A nanobody against an actinomycete glutaredoxin

The starting design is a 119-residue nanobody that lies against a glutaredoxin from Actinomycetes, mainly through CDR3. All structures and binding effects here are model predictions, and experiments might show something different.

Target sequence: MSGSQPSERSLGTVRPREHHDPRRRVTLVTAPACHLCEDAYTLLTERAEQGLLQLTVVEMQSPQGESLIARHRPPLFPMVLLDDRLLSCGRLSRGKLDRVLESPV

Starting nanobody: QVQLVESGGGLVQPGGSLRLSCAASGSVNSIDNAGWYRQAPGEQRESVASMKSDGSTSYADSVKGRFTISRDNAKNTVALQMNSLKPEDTAVYYCHAYLRIGYTRELYWGQGTQVTVSS

Predicted complex (target, then binder):
Amino acid sequence: MSGSQPSERSLGTVRPREHHDPRRRVTLVTAPACHLCEDAYTLLTERAEQGLLQLTVVEMQSPQGESLIARHRPPLFPMVLLDDRLLSCGRLSRGKLDRVLESPV
Amino acid sequence: QVQLVESGGGLVQPGGSLRLSCAASGSVNSIDNAGWYRQAPGEQRESVASMKSDGSTSYADSVKGRFTISRDNAKNTVALQMNSLKPEDTAVYYCHAYLRIGYTRELYWGQGTQVTVSS
Repeated sequence: MSGSQPSERSLGTVRPREHHDPRRRVTLVTAPACHLCEDAYTLLTERAEQGLLQLTVVEMQSPQGESLIARHRPPLFPMVLLDDRLLSCGRLSRGKLDRVLESPV
Repeated sequence: QVQLVESGGGLVQPGGSLRLSCAASGSVNSIDNAGWYRQAPGEQRESVASMKSDGSTSYADSVKGRFTISRDNAKNTVALQMNSLKPEDTAVYYCHAYLRIGYTRELYWGQGTQVTVSS
């Protein structure tokens, strides 16, 4: 950090590099009136703001949400995908998420 | 294209005030959770202020009572009123917001605006 220009390359930017972003992609599919969805949203937004992942939130009633539900058939909400693979349904574990984010891609 | 555009940064004397503004442009239905981060040279980025879609706010201890986050949902803007500025508030300030476009929310960041508090 100290030997580089921190604002441009190291830690000064959280914007995804659209083409070769090394960050894990997380999709959160939410249902209406869903406390666990709000908990997951809070946790995932914290990690995204730290630059650890890029987050897309999709509502279940959308065309994209309906497609993801048909594909993964989650028994519970929220559904969380990591790099397009099912990570969890229902309560999102902070510990599990952090372990996965530490794993090499 | 959808983007967040920041304005209002600049040079100010200690004790002065600045108002930062962040406008969502493009086809955006609404702003969901939003906030401001700052990063000073050689330091990690820190959260300064945030506001959830329900209007609840959170502030870093170092800015409580001096900074106020607000939003204008009709104009899709978020603002940070910064009063009683101190040299330690010198940093690049970044707006961030989850922008709802249809049924999808994604995180967007502004380009950053420099705030310098110096005699």

Numbering is sequential along each chain and follows no antibody scheme. CDR3 runs along the target strand L55–V58: binder R105 pairs backbone to backbone with V57, and E106 hydrogen-bonds to T56. Just beyond the strand, binder Y103 makes a backbone hydrogen bond with E59 and rests on S62, while R100 forms a salt bridge with E59.

The other contacts are mostly with a target helix. Binder Y98 lies across Y41, T45 and the strand's L55, and L107 touches A48. D32 and N33 of CDR1 meet target Y41, while binder Y37, H96 and W109 gather around E49. Each mutant is built on and compared with the template, meaning the best design so far.

1. D32L with Y103F is expected to reduce affinity sharply. Leucine cannot make the hydrogen bond from binder D32 to target Y41, and phenylalanine removes the hydroxyl from the ring beside E59 and S62. The mutant has no reliable docked position, so either change could be responsible.

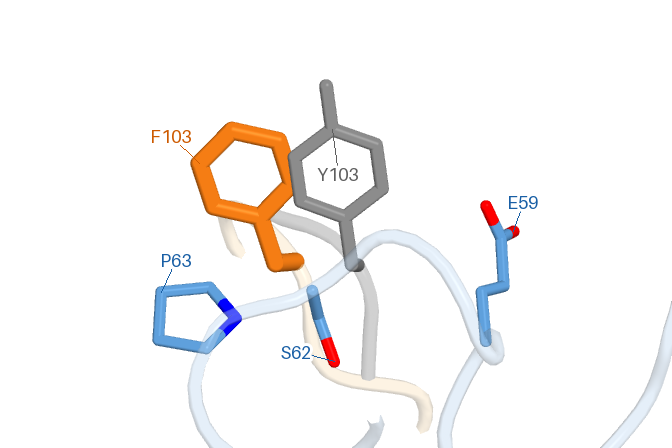
Y103F is overlaid on the earlier pose near target E59, S62 and P63, with the old side chain gray, the new one orange and target residues blue. Dashes in these pictures mark polar contacts in a single prediction; a bond that most other predictions lack is treated as absent in the text.

2. Y103M and R105L together bring a large expected drop in affinity. The ring on target E59 and S62 becomes a flexible chain, and the long arginine lying on Y41 and V57 becomes shorter and branched. The model cannot place this mutant with confidence. Both positions bond through their backbone, but their side chains may help hold that backbone in place.

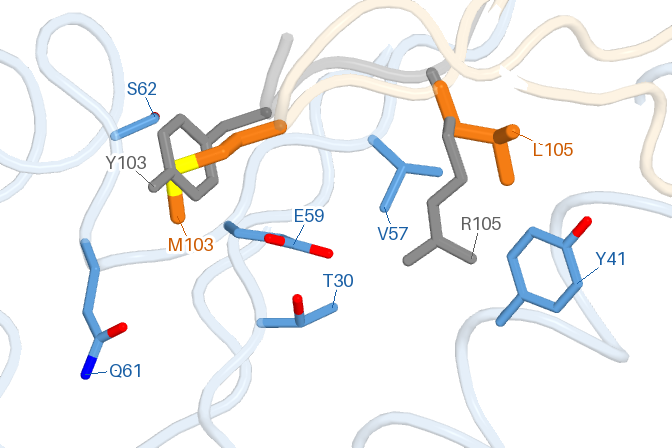
Y103M and R105L are shown with target Y41, V57, E59 and S62.

3. The combination N33K, Y98D and L107G is expected to reduce affinity. It puts a charge where binder Y98 covers target Y41, T45 and L55, removes the side chain touching A48, and lengthens the residue beside Y41. No dependable pose emerges, plausibly because so much nonpolar packing is gone.

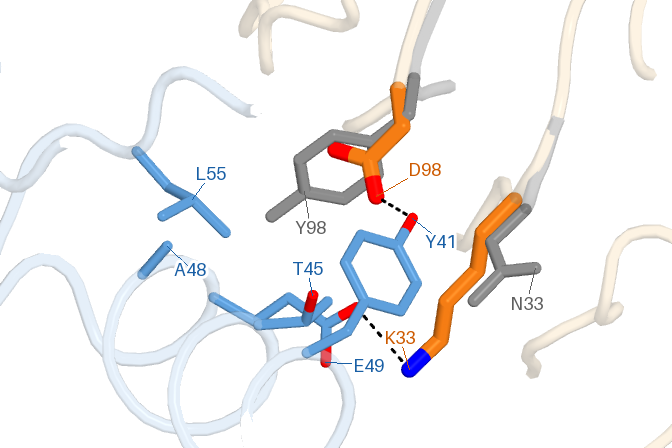
Y98D and N33K appear beside target Y41, T45 and L55.

4. Expected affinity falls steeply with Y103R and T104F. Binder T104 only grazes target T56, V57, V58 and Q64, so a larger residue could either fill space or crowd the strand, while arginine gives up the neighboring ring. The binding mode is too uncertain to tell which matters.

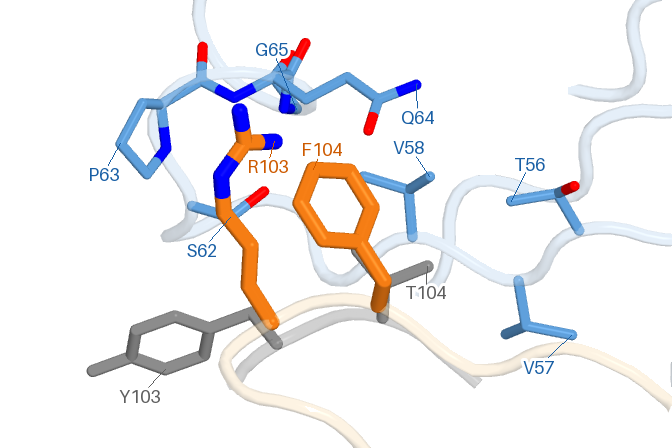
Y103R and T104F are overlaid on the earlier pose near target T56, V58, S62 and Q64.

5. R100D, Y103M and E106L are together expected to reduce affinity. Aspartate turns the salt-bridge partner of target E59 into a like charge, leucine cannot hydrogen-bond to T56, and the ring at binder position 103 goes too. Any of these might account for the poorly defined complex.

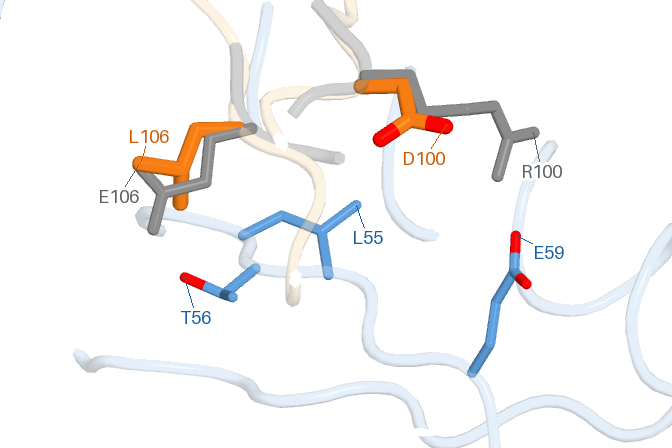
E106L and R100D are overlaid on the earlier pose near target L55, T56 and E59.

6. With D32Y, Y103T and E106Y, affinity is expected to be much lower. Bulky rings replace the binder carboxylates that hydrogen-bond to target Y41 and T56, and a small threonine replaces the ring on S62. No convincing pose is found, and the effects cannot be separated.

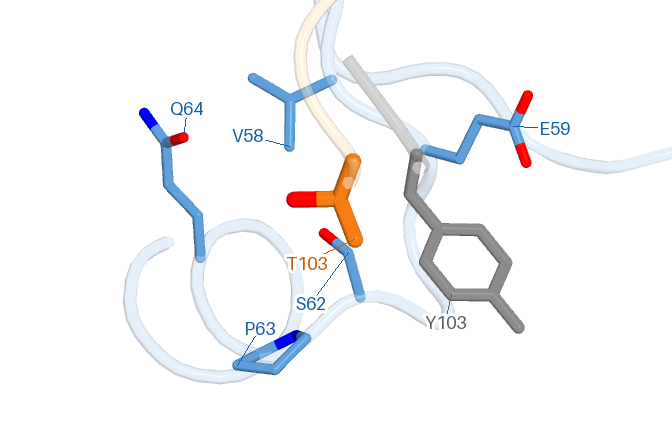
Y103T is overlaid on the earlier pose near target E59, S62 and P63.

7. The mutant carrying S56T, Y103S and L107F is expected to lose a great deal of affinity. Binder S56, in CDR2, has no lasting target contact. Serine offers target E59 and S62 far less surface than tyrosine, and phenylalanine adds bulk at A48, but the docking is too uncertain to judge either.

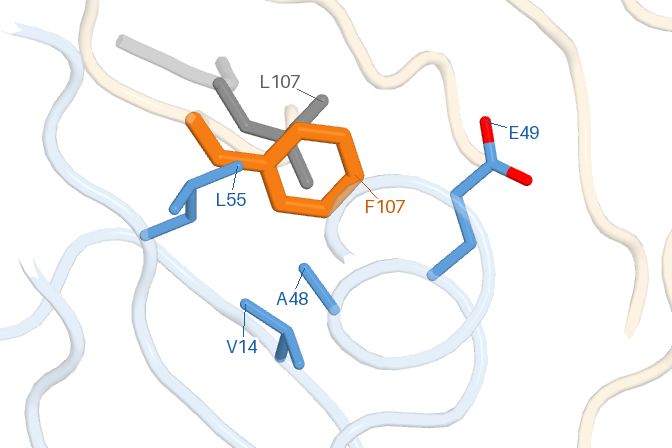
L107F is shown with target A48, E49 and L55.

8. Y98F alone is expected to enhance affinity. The binder's ring keeps its packing on target T45 and L55, though in this pose it no longer packs on Y41. Only a hydroxyl is removed, and it had no hydrogen bond to the target, so this largely nonpolar patch probably suits a plain ring better. This mutant becomes the template.

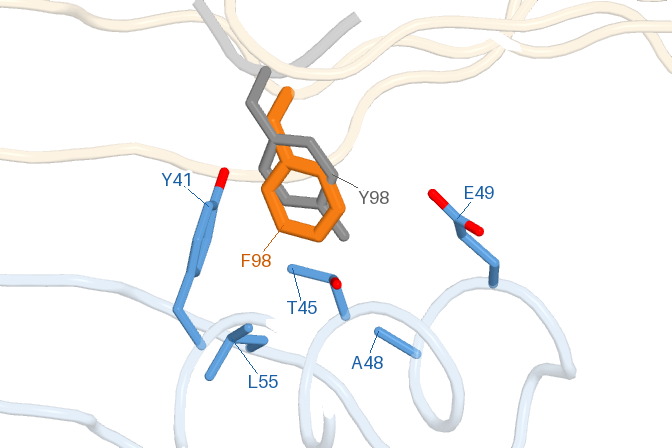
Y98F is shown with target Y41, T45 and L55.

9. Pairing F98Y with L107I is expected to reduce affinity greatly. The hydroxyl returns beside target T45 and L55, undoing the previous gain, and a β-branched residue replaces the leucine that now packs on A48 and E49. Isoleucine may fit poorly there too, since the model no longer settles on a pose.

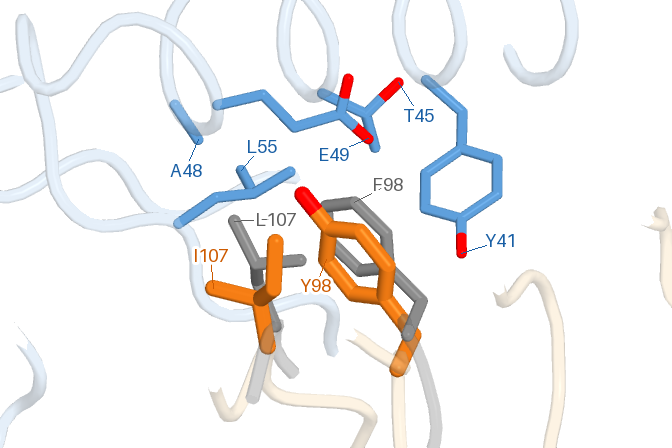
F98Y and L107I appear with target T45, A48, E49 and L55.

10. D32P, F98Y and L107F give a large expected loss of affinity. Proline removes the hydrogen bond to target Y41 and constrains CDR1, while the hydroxyl again returns at binder position 98. With no trustworthy pose, the effect of the ring near A48 cannot be read.

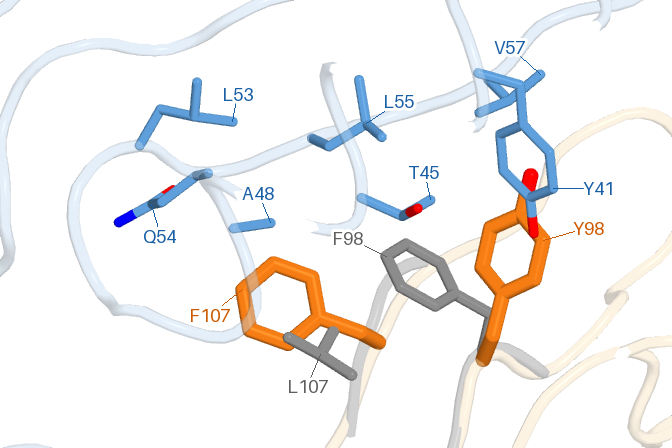
F98Y and L107F are overlaid on the earlier pose near target T45, A48 and L55.

11. Y103D plus R105K is expected to reduce affinity severely. An acid replaces the ring that packs on target E59, S62 and P63, and it may repel E59. Lysine keeps the charge of binder R105 but lacks its flat guanidinium group, which may matter for packing on Y41 and V57. The docking is again unresolved.

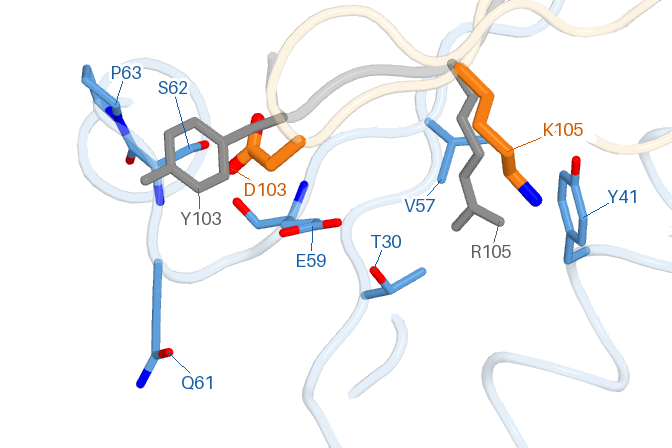
Y103D and R105K are overlaid on the earlier pose near target Y41, V57, E59 and S62.

12. N33D, T104V and L107F together are expected to enhance affinity. Binder D33 hydrogen-bonds to target Y41, a role that D32 gives up. V104 packs on T56, V58 and Q64, which threonine only brushed, so a methyl may suit this spot better than a hydroxyl. F107 keeps the packing on A48 and E49 and adds a backbone hydrogen bond to L55. As the pose shifts, binder Y37 gains a hydrogen bond to E49, W109 gains one to the backbone of A48, and F98 reaches V57, while Y103 loses its backbone bond to E59. No one mutation can take the credit, and all three enter the template.

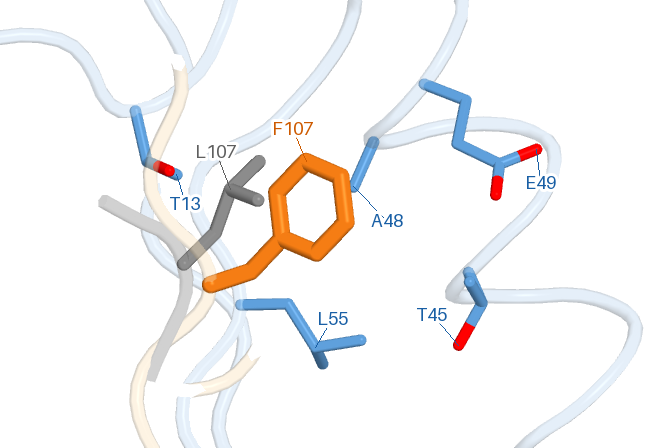
L107F is shown with target T45, A48, E49 and L55.

13. Affinity is expected to drop heavily with F98I, R105S and F107L. The binder loses its ring over target Y41, T45, L55 and V57, its ring on A48 and E49, and most of the side chain against V57. The smaller residues probably leave these surfaces poorly covered, and no clear pose remains.

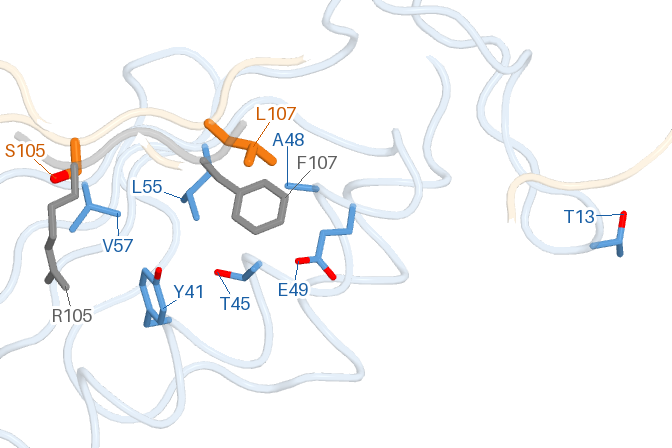
F107L and R105S appear with target A48, E49, L55 and V57.

14. R105E with F107L is expected to reduce affinity by a wide margin. The charge reverses beside target V57, not far from acidic E59, and the side chain on A48 and E49 shrinks. Repulsion or lost packing could each explain why the complex becomes uncertain.

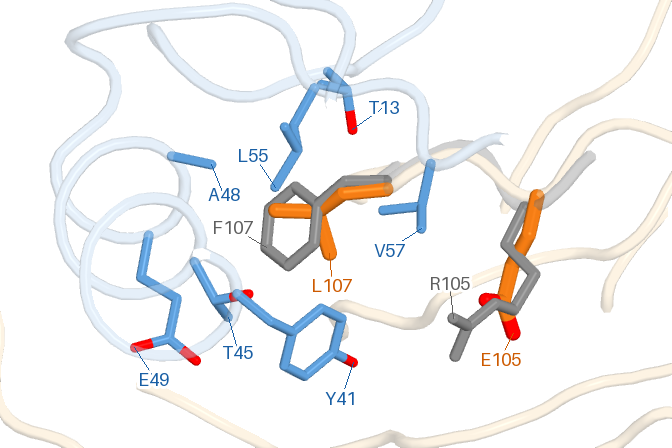
R105E and F107L are overlaid on the earlier pose near target A48, E49, L55 and V57.

15. D32G and A34S are jointly expected to enhance affinity. Neither CDR1 position holds a stable target contact before or after. The pose shifts, and binder R45 loses a hydrogen bond to the backbone of target E49 while F98 leaves V57, so the contacts do not explain the gain. An effect on the shape of CDR1 around D33 is one possibility. Both mutations join the template.

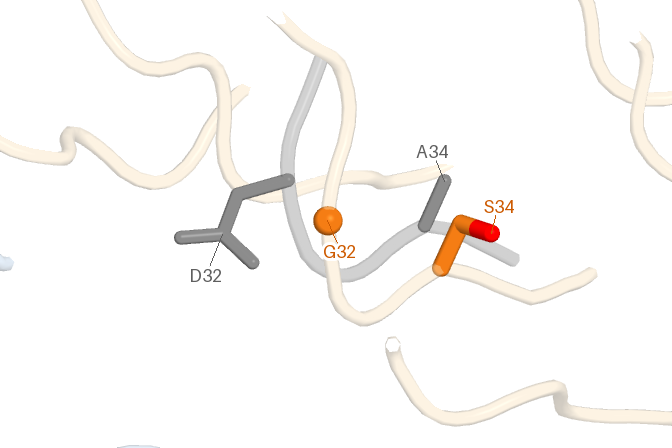
D32G and A34S are shown, with no target residue close enough to draw.

16. D33N with Y103R is expected to reduce affinity strongly. Binder N33 keeps the hydrogen bond to target Y41. R103 trades tyrosine's packing on S62 and P63 for packing on E59, Q61 and S62, with hydrogen bonds to the backbones of E59 and Q61. The pose shifts and V104 comes off T56. The new bonds may be worth less than the lost packing, though the missing charge at position 33 could also matter.

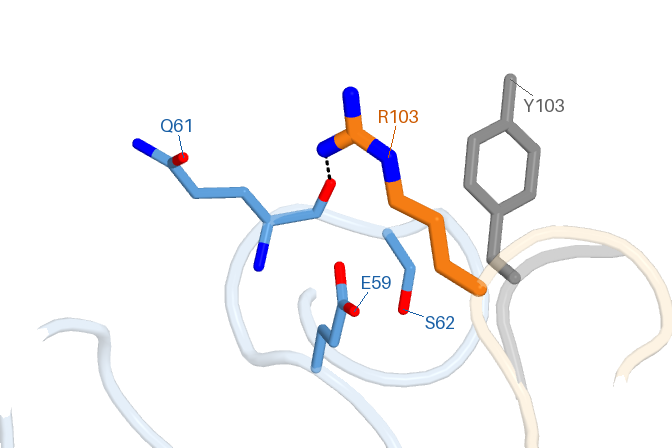
Y103R is shown near target E59, Q61 and S62, with the old binder overlaid on the new pose.

17. A large reduction in affinity is expected from F98L and Y103S. Binder L98 touches target Y41 but loses T45 and L55, and S103 leaves S62 and P63 to hydrogen-bond with Q64. In the shifted pose F107 lifts off A48 and E49. Binder H96 reaches A48, R100 forms a salt bridge with E59 and E106 hydrogen-bonds to Q54, but these apparently cannot replace the aromatic packing.

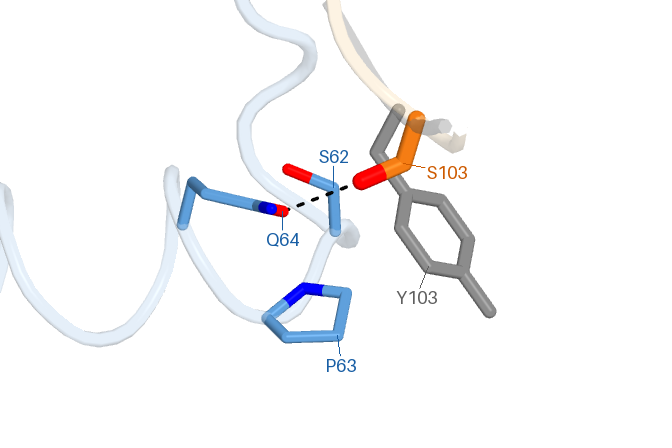
Y103S is shown near target S62, P63 and Q64, with the old binder overlaid on the new pose.

18. S58N, Y103D and V104G are together expected to reduce affinity. Binder position 58 stays clear of the target. D103 still packs on target S62 and P63 and adds Q64, including a hydrogen bond to its backbone, and F98 regains V57 as the pose shifts. G104, however, only skims V57 and Q64. Losing valine's packing on T56 and V58 is a plausible cause, though it is not isolated.

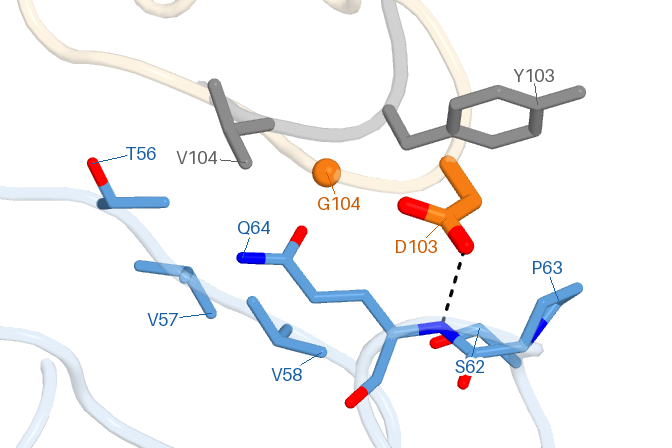
Y103D and V104G appear with target T56, V58, S62, P63 and Q64.

19. D33M with F98M is expected to reduce affinity drastically. Methionine cannot match the hydrogen bond from binder D33 to target Y41, and at position 98 it puts a flexible chain in place of the rigid ring over Y41, T45 and L55. The model offers no firm pose.

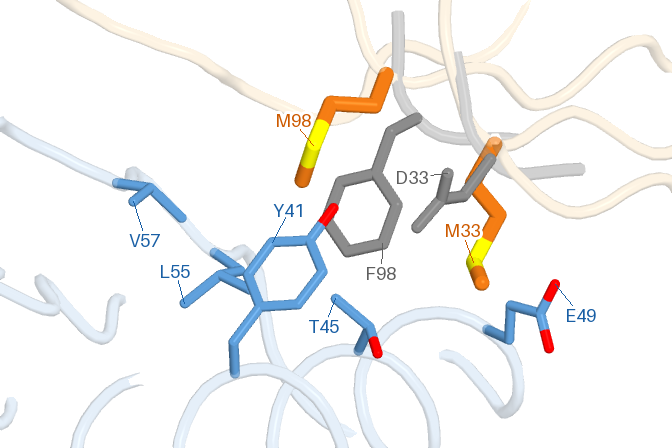
F98M and D33M are shown with target Y41, T45 and L55.

The best design is mutant 15, which carries D32G, N33D, A34S, Y98F, T104V and L107F. Its interface is confidently modelled, and its predicted affinity is far above that of the start.

Final nanobody: QVQLVESGGGLVQPGGSLRLSCAASGSVNSIGDSGWYRQAPGEQRESVASMKSDGSTSYADSVKGRFTISRDNAKNTVALQMNSLKPEDTAVYYCHAFLRIGYVREFYWGQGTQVTVSS

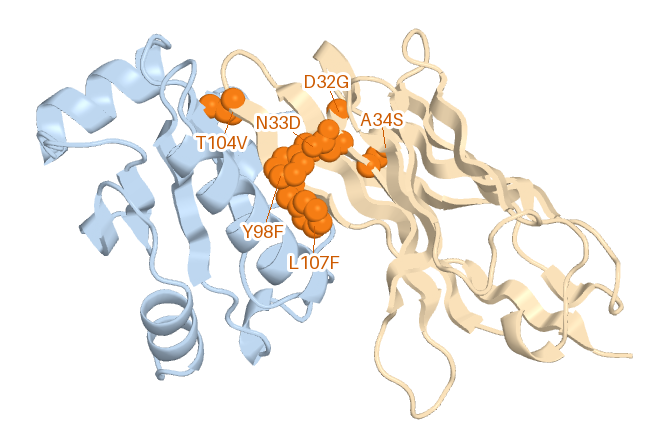
The final complex has the target in pale blue and the binder in pale orange, with side chains that differ from the start as orange spheres.

For this target, the predictions favor a CDR3 that pairs its backbone with the strand, through binder R105 to V57 and F107 to L55, and covers the surrounding surface with mostly nonpolar side chains. The clearest preference is phenylalanine at binder position 98, over target Y41, T45 and L55. With less certainty, since they were changed together, they favor phenylalanine at 107 on A48 and E49, valine at 104 on T56, V58 and Q64, and aspartate at 33 to hydrogen-bond with Y41. Glycine at 32 and serine at 34 are favored as a pair without touching the target. Binder Y37, H96 and W109 surround E49 throughout the move from starting to final design and were never varied.

The predictions also favor keeping binder Y103, on target S62 and P63, and R105. Every mutant that replaces either has lower expected affinity, although each carries other mutations too. They argue against nonaromatic residues at 98, against stripping the side chain at 104, and against trading packing for extra hydrogen bonds or salt bridges at the edge of the site.